Biochemist: Which surface does this minibinder cover on its target, an archaeal MobA-like NTP transferase domain-containing protein?

The target sequence is: MISMTTALIFAGGKSTRMGEDKSQMFGGVNRIIKQCKLSSVTRIITLCGDKSRMKMFDGEVWPDPEFCNSLVELVAWSINQIDDDVILIPCDAFNLQSTGIDALIQQGNCVPVDQQQQRQPLMARITNRSLINWDGGTINQLFSRFSNYQNSDLASQFANFNQNSDLSSHQ

The 70-residue starting binder is: MMKIGRYKFDINGREIRVSVTEKDGKIYVMIPYKNKKGEWDFAYFEIKKEKRDKVKEAIKEKLEKIAKEE

Structure prediction before any mutation:
């Protein structure tokens, strides 16, 4: 039995909070797309923010809808466009590789934890939408009912780099 | 608060599913598609909630225009 998984990569406006475009750092989103192609992911969609950014990324690219006023609205909206199982990927997943993606795809609903044991809900694996807390006002709340995925061998892949101080730990 | 619905269409023998989003008194539609140059593009429009009965027809017209641009 083959389960179809769509990767949703978030490369829009919030990715520039650090004064730099994270979608272009450390190989950028195109590196993440390559890792998705090396994994069991069957479809890859990059949400690029403003439509002017659509040419920056390989493959299937969607602009963020203007009616989404927050990342949590964008994430919720994008999941609802997809019939497949889903894996979420933020553009600042600079350490994420195909092996980490494949490990998450083998799971049911989960949120991976990083090396500091912190949940990374923008890397959520979604196989059953009935457990999503659609009324949640934050990304953490959307997936508050999802179990943690802990794997010490892969935990460094689940780091995010949402502040400049986080960049010093990139390998 | 967003509420999301879906419509199904048959355009030139292909089933196409389009989602709609209701927020703040409006119904929004965004339709990603690959244009005739092979590039990803999108169609976008919004309709006031009071005109909900026209949404399916408006989407069908856009899908038919997209199919002609191939």
């Amino acid at each position: 039995m083959i389960s179809m998984t769509t990767a949703l990569i978030f490369a829009g406006g919030k990715s520039t909070r650090m004064g730099e475009d994270k979608s272009q750092m450390f190989g950028g989103v195109n590196r993440i797309i390559k890792q998705c192609k090396l994994s069991s992911v069957t479809r890859i969609i990059t949400l690029c923010g403003d439509k002017s950014r659509m040419k920056m990324f390989d493959g299937e690219v969607w602009p963020d809808p203007e009616f989404c006023n927050s990342l949590v609205e964008l994430v919720a909206w994008s999941i609802n466009q997809i019939d497949d199982d889903v894996i979420l990927i933020p553009c600042d997943a600079f350490n994420l590789q195909s092996t980490g993606i494949d490990a998450l795809i083998q799971q049911g609903n989960c949120v991976p934890v990083d090396q500091q044991q912190q949940r990374q809900p923008l890397m959520a694996r979604i196989t059953n939408r009935s457990l999503i807390n659609w009324d949640g006002g934050t990304i953490n709340q959307l997936f508050s009912r999802f179990s943690n995925y802990q794997n010490s061998d892969l935990a460094s892949q689940f780091a995010n780099f949402n502040q400049n101080s986080d960049l010093s730990s990139h390998q | 608060m967003m509420k999301i619905g879906r419509y199904k269409f048959d355009i030139n023998g292909r089933e196409i599913r389009v989602s709609v989003t209701e927020k703040d008194g409006k119904i929004y539609v965004m339709i990603p598609y690959k244009n005739k140059k092979g590039e990803w593009d999108f169609a976008y429009f919004e309709i006031k909630k009071e005109k909900r009965d026209k949404v399916k027809e408006a989407i069908k017209e856009k899908l038919e225009k997209i199919a002609k641009e191939e």

Structural biologist: Its four strands lie across a long target loop and the neighboring helices, where aromatic side chains sit among charged and polar ones. All structures and binding effects here are computed, not measured. Each mutant is compared with its parent, the best design so far.

Biochemist: What does p.Tyr28Ser do in the binder's third strand?

Structural biologist: Predicted binding is much weaker. Tyr28 rests against target Phe67, and although serine still reaches that ring, it probably covers far less of it. Binder Ser19 also loses its hydrogen bond to target Gln81. Tyrosine stays.

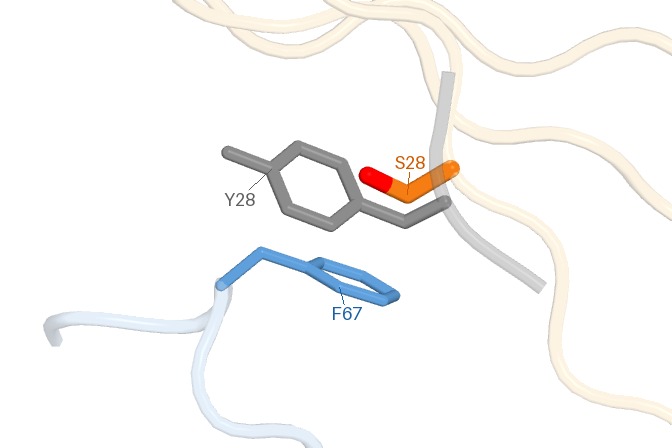
Binder p.Tyr28Ser beside target Phe67, with the old side chain gray, the new one orange and the target blue. Each close-up shows one of several predicted models, with close polar atoms joined by dashes; the text goes by what most predictions agree on, which may be fewer bonds.

Biochemist: How about p.Ser19Tyr, p.Pro32Leu and p.Asp41Tyr together?

Structural biologist: They are predicted to diminish binding greatly. In the parent, Ser19 bonds to target Gln81, Pro32 meets target Trp62, and Asp41 grazes target Met54. Three larger side chains may crowd the interface, but the mutant cannot be placed reliably, and no single substitution can be blamed.

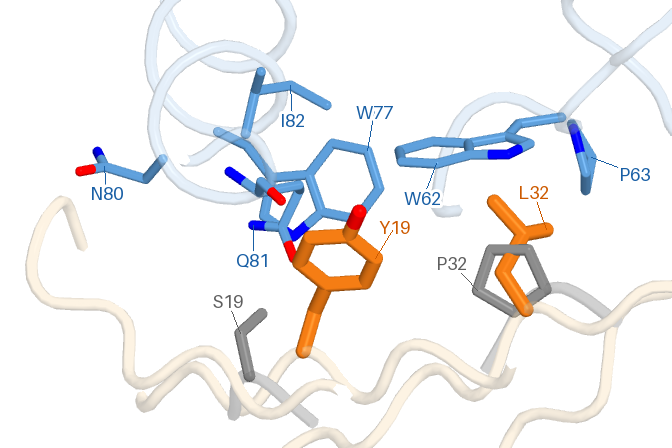
Substitutions p.Ser19Tyr and p.Pro32Leu, overlaid on the parent's pose near target Trp62, Trp77 and Gln81.

Biochemist: And p.Lys23Arg, in the second strand?

Structural biologist: Predicted binding is essentially unchanged, so lysine stays. Both side chains form a salt bridge with target Glu73 and a hydrogen bond to the backbone of target Phe67. Either long, positive residue appears to serve.

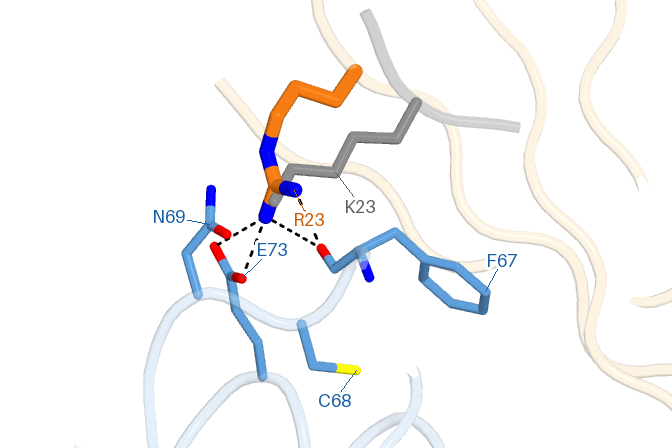
Substitution p.Lys23Arg near target Phe67 and Glu73.

Biochemist: What comes of combining p.Arg6Leu, p.Lys23Pro and p.Asp41Glu?

Structural biologist: Much weaker predicted binding, with no dependable pose. Leucine cannot reproduce Arg6's salt bridge to target Asp83 or its hydrogen bond to the target Asn80 backbone. Proline removes Lys23's charge and may distort the strand, while glutamate lengthens a side chain near target Met54. Their effects cannot be separated.

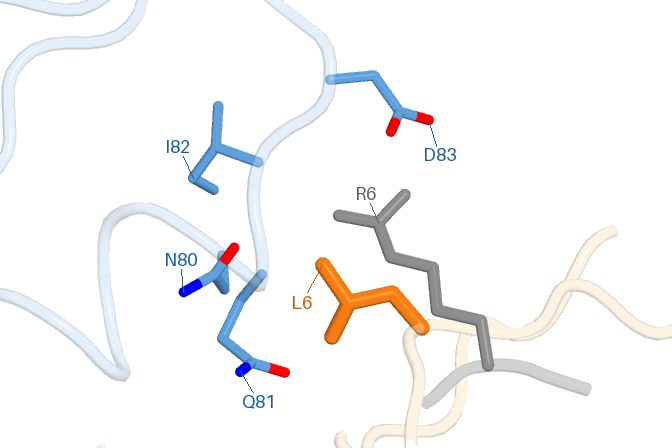
Substitution p.Arg6Leu, superimposed on the parent's pose beside target Asn80 and Asp83.

Biochemist: What happens with p.Met30Ala, in the third strand?

Structural biologist: Predicted binding is weaker. Methionine spans target Pro65 and Trp77, whereas alanine reaches only Trp77. The longer, flexible side chain probably fills nonpolar space that a methyl group leaves empty.

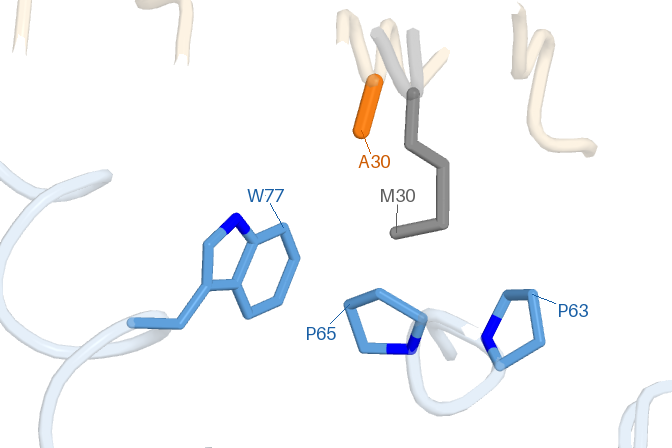
Substitution p.Met30Ala with target Pro63, Pro65 and Trp77.

Biochemist: And p.Pro32Ile, further along that strand?

Structural biologist: It is predicted to diminish binding. Isoleucine keeps proline's contact with target Trp62, but binder Arg17 loses its salt bridge to target Asp83 and approaches the like-charged target Arg43. The cost may therefore be indirect.

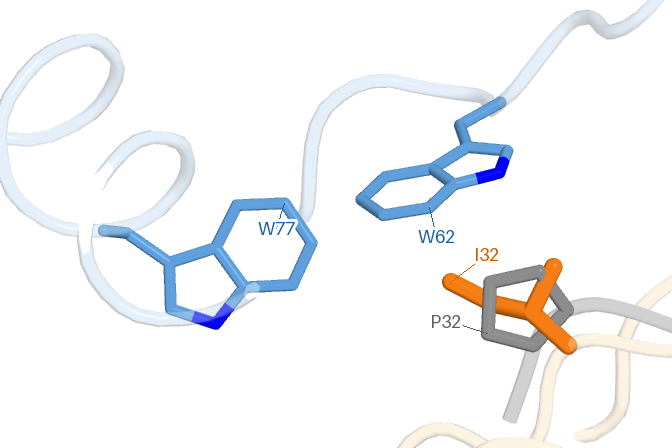
Substitution p.Pro32Ile beside target Trp62 and Trp77.

Biochemist: What about p.Lys3Gln, in the first strand?

Structural biologist: Predicted binding is stronger, and this mutant becomes the parent. The substitution removes a positive charge, but neither residue contacts the target consistently here, so the contacts do not explain the gain.

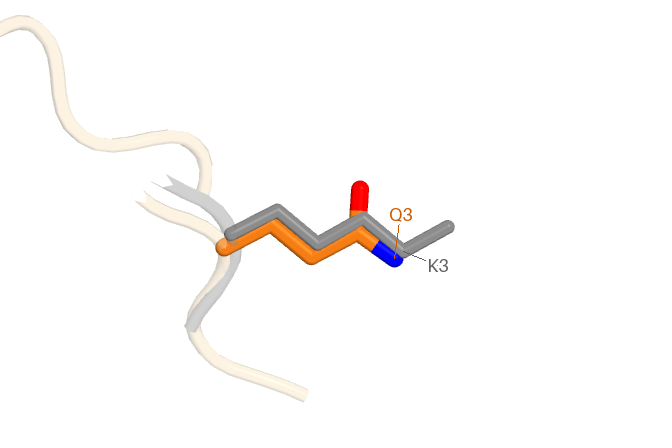
Substitution p.Lys3Gln, with no target residue near enough to show.

Biochemist: How do p.Arg17Tyr, p.Lys23Asp and p.Glu39Phe fare together?

Structural biologist: Predicted binding falls steeply, and the binder's placement is uncertain. The original residues form salt bridges with target Asp83, Glu73 and Lys55, respectively. None of the replacements can keep its bridge, and Asp23 may repel target Glu73, although each substitution's share is unknown.

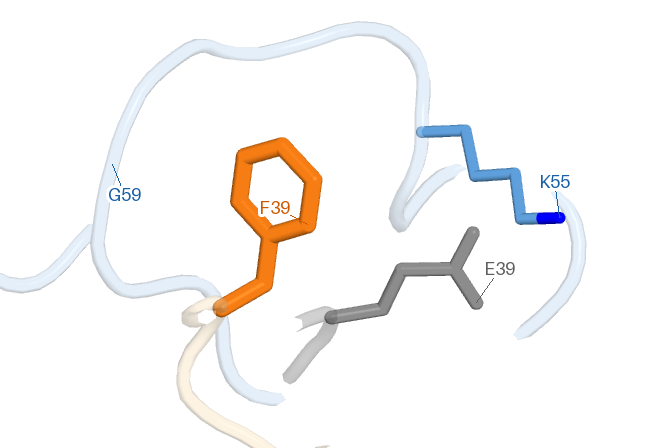
Substitution p.Glu39Phe, overlaid on the parent's pose near target Lys55 and Gly59.

Biochemist: What does p.Arg17Leu do alone?

Structural biologist: It weakens predicted binding. This second-strand arginine pairs with target Asp83, which leucine only brushes. A purely nonpolar side chain seems poorly suited to this polar edge of the site.

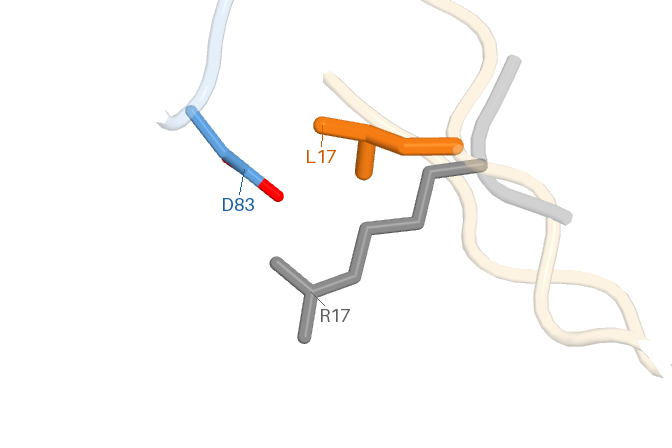
Substitution p.Arg17Leu next to target Asp83.

Biochemist: And p.Phe42Ala, in the fourth strand?

Structural biologist: That is predicted to boost binding, and it joins p.Lys3Gln in the parent. Phenylalanine touches target Lys51, Met54 and Pro63, while alanine keeps only Pro63. Perhaps removing the ring lets the sheet settle more comfortably, since lost contacts alone would not explain an improvement.

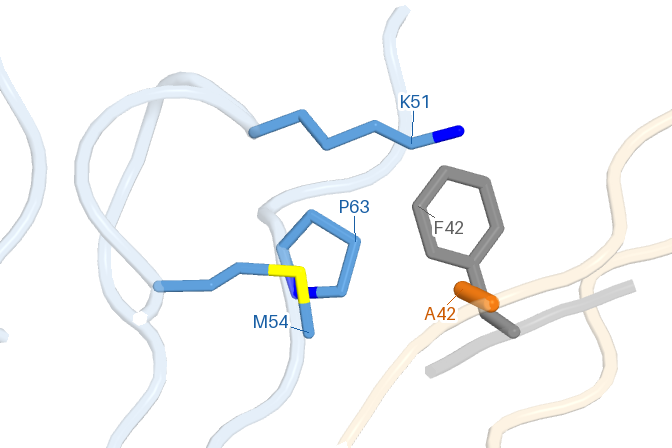
Substitution p.Phe42Ala with target Lys51, Met54 and Pro63.

Biochemist: What is the effect of p.Pro32Tyr?

Structural biologist: Predicted binding stays about level, so proline remains. Tyrosine keeps target Trp62, adds target Pro63 and Trp77, and hydrogen-bonds to the Pro63 backbone. However, the binder shifts, with its Met1 replacing its Met2 against target Phe67, Glu73 and Trp77. The rearrangement may offset the added contacts.

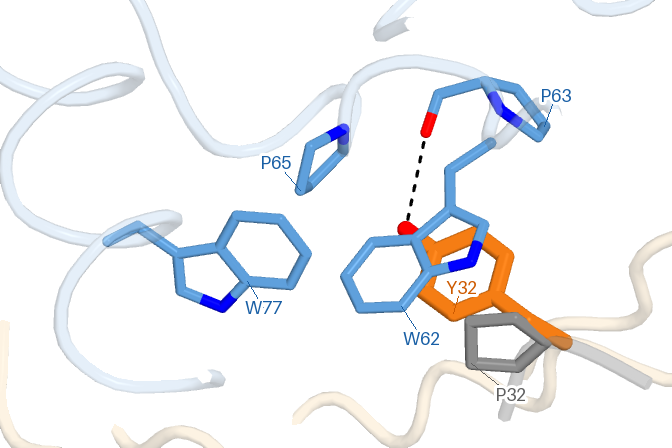
Substitution p.Pro32Tyr among target Trp62, Pro63 and Trp77.

Biochemist: How does p.Thr21Val turn out, in the second strand?

Structural biologist: Binding is predicted to be weaker. Threonine lies against target Phe67 and Trp77 and hydrogen-bonds to the latter, whereas valine retains only Phe67. Because the two side chains are similar in shape, the missing hydroxyl is the likely cause.

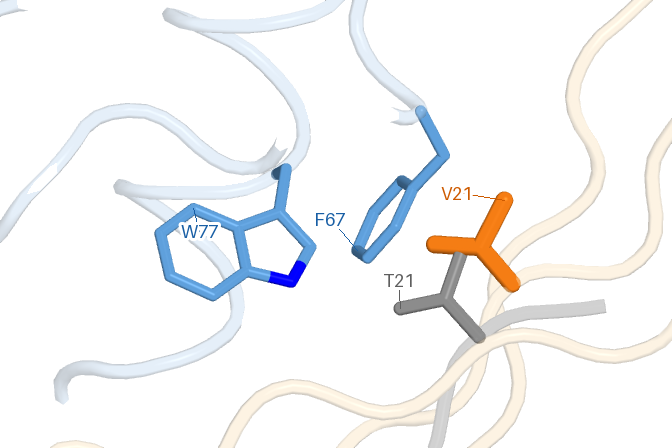
Substitution p.Thr21Val beside target Phe67 and Trp77.

Biochemist: What about p.Lys23His?

Structural biologist: It is predicted to diminish binding sharply. Histidine scarcely reaches target Glu73, and both the salt bridge and the bond to the target Phe67 backbone disappear. Histidine is shorter and usually neutral, so, given that arginine is tolerated, reach and positive charge both seem relevant.

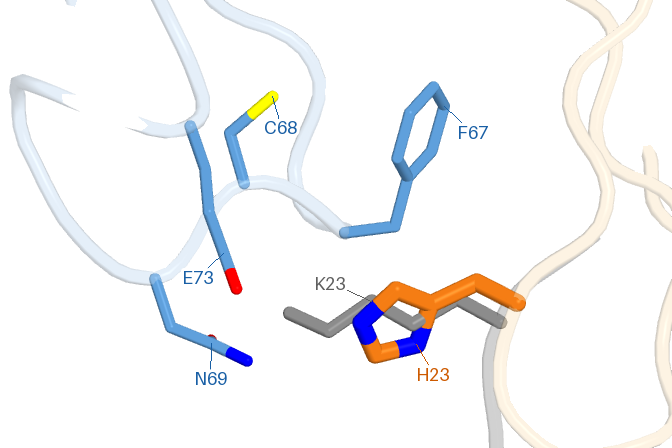
Substitution p.Lys23His near target Phe67 and Glu73.

Biochemist: And the combination of p.Phe9Gln, p.Arg17Gln and p.Tyr44Gln?

Structural biologist: Predicted binding is stronger, and all three pass into the parent. Position 44 leaves target Phe67 to lie against target Glu66 and hydrogen-bond to its backbone. Position 17 trades its salt bridge with target Asp83 for a bond to the target Gln81 backbone, which leucine's side chain could not offer. Position 9 has no persistent target contact before or after. The gain belongs to the set, as none is isolated.

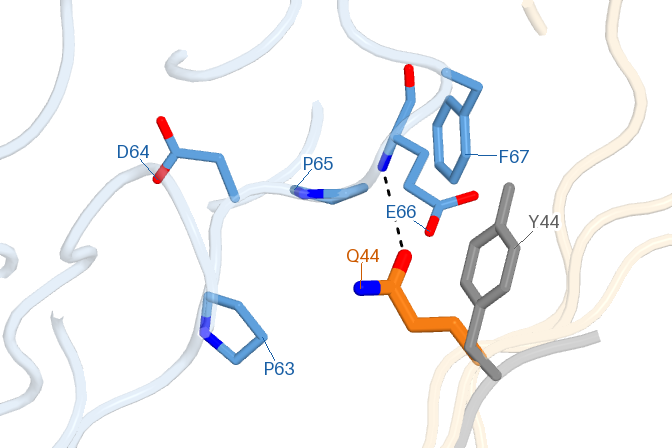
Substitution p.Tyr44Gln alongside target Pro65, Glu66 and Phe67.

Biochemist: What does p.Ser19Ala do, in the second strand?

Structural biologist: Predicted binding is weaker. Alanine loses the hydrogen bond to target Gln81 and only skims that residue and target Trp77. Binder Gln3 and Gln44 also lose bonds to the target backbone. Those wider losses may matter, because Ser19's bond also vanishes with p.Lys23Arg at no evident cost.

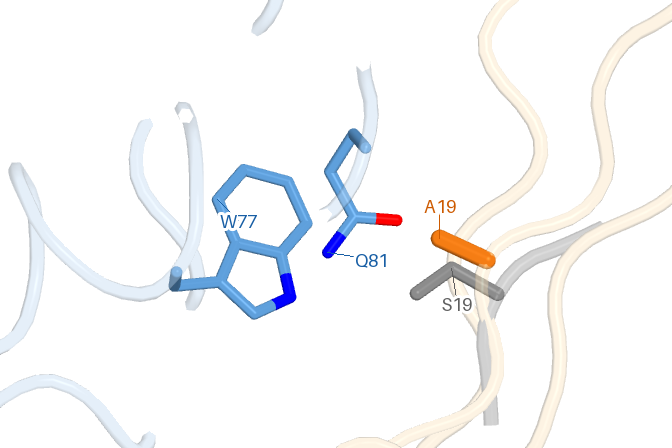
Substitution p.Ser19Ala with target Trp77 and Gln81.

Biochemist: How does p.Pro32Ile behave in this parent?

Structural biologist: Predicted binding hardly changes, and proline is kept. Either residue contacts target Trp62. Binder Gln17 gives up the target Gln81 backbone for hydrogen bonds to target Arg43 and Glu60. Neutral glutamine can presumably approach Arg43 without the repulsion arginine meets, which could explain why the earlier penalty is absent.

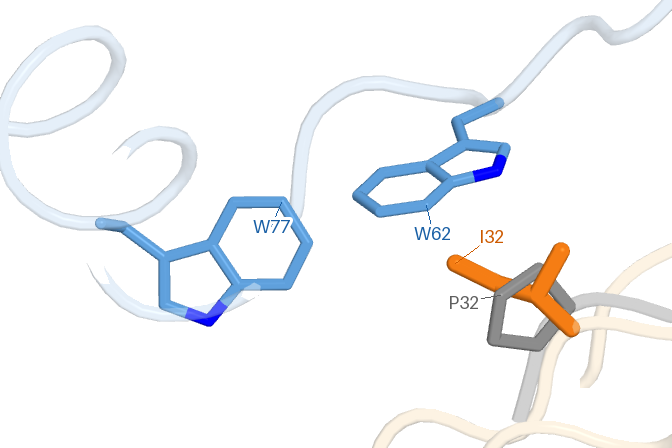
Substitution p.Pro32Ile near target Trp62 and Trp77.

Biochemist: And p.Glu46Ser, in the fourth strand?

Structural biologist: It makes no appreciable difference to predicted binding and is not retained. Glutamate has no stable target contact, and serine only just reaches target Glu66, suggesting a peripheral position.

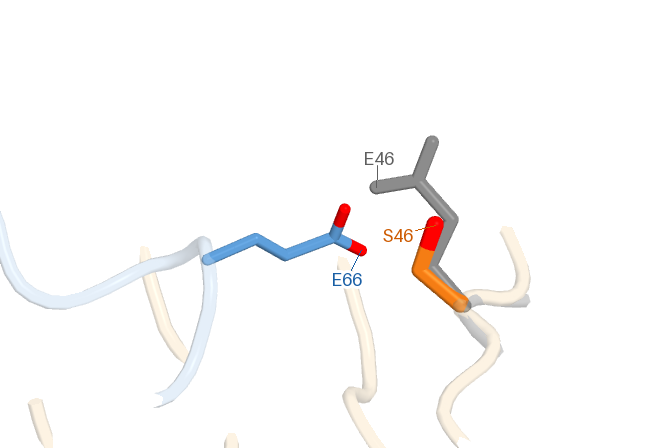
Substitution p.Glu46Ser beside target Glu66.

Biochemist: What happens with p.Pro32Asp?

Structural biologist: It is predicted to diminish binding, so the parent stands. Aspartate still meets target Trp62, but binder Gln17 and Ser19 lose their bonds to target Gln81. Gln17 switches partners just as it does with isoleucine, so a likelier cost is placing a carboxylate against an aromatic surface.

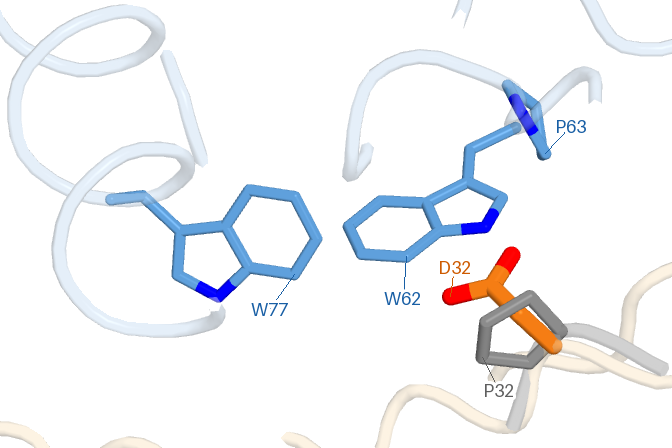
Substitution p.Pro32Asp with target Trp62, Pro63 and Trp77.

Biochemist: Which design is best overall?

Structural biologist: The one carrying p.Lys3Gln, p.Phe9Gln, p.Arg17Gln, p.Phe42Ala and p.Tyr44Gln. Its predicted binding is much stronger than the starting binder's, and its interface is modelled with confidence.

Its sequence is: MMQIGRYKQDINGREIQVSVTEKDGKIYVMIPYKNKKGEWDAAQFEIKKEKRDKVKEAIKEKLEKIAKEE

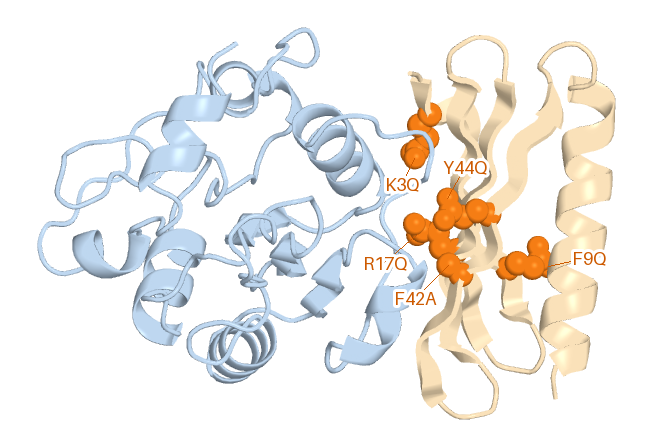
The whole final complex, with the target pale blue, the binder pale orange and the substituted side chains as orange spheres.

Biochemist: So what does this target want from a binder?

Structural biologist: The predictions favor covering its aromatic residues while satisfying nearby polar groups. On the binder, that means a large ring at 28 against target Phe67, a long nonpolar side chain at 30 against target Trp77, and an uncharged residue such as proline at 32 against target Trp62. Position 23 calls for lysine or arginine to reach target Glu73 and the Phe67 backbone, and positions 19 and 21 for small hydroxyl-bearing side chains.

Around that center, the favored design keeps Arg6 paired with target Asp83 and has a small residue at 42, whose backbone bonds to target Lys51. Its glutamines at 3, 17 and 44 bond to the target backbone at Asn80, Gln81 and Glu66, although the benefit of the last two appears only in combination.

The predictions argue against shrinking binder residues 28 or 30, removing the positive charge at 23 or the hydroxyls at 19 and 21, and placing leucine at 17 or an acid at 32. Extra contacts from a bulky ring at 32 or 42 bring no predicted advantage.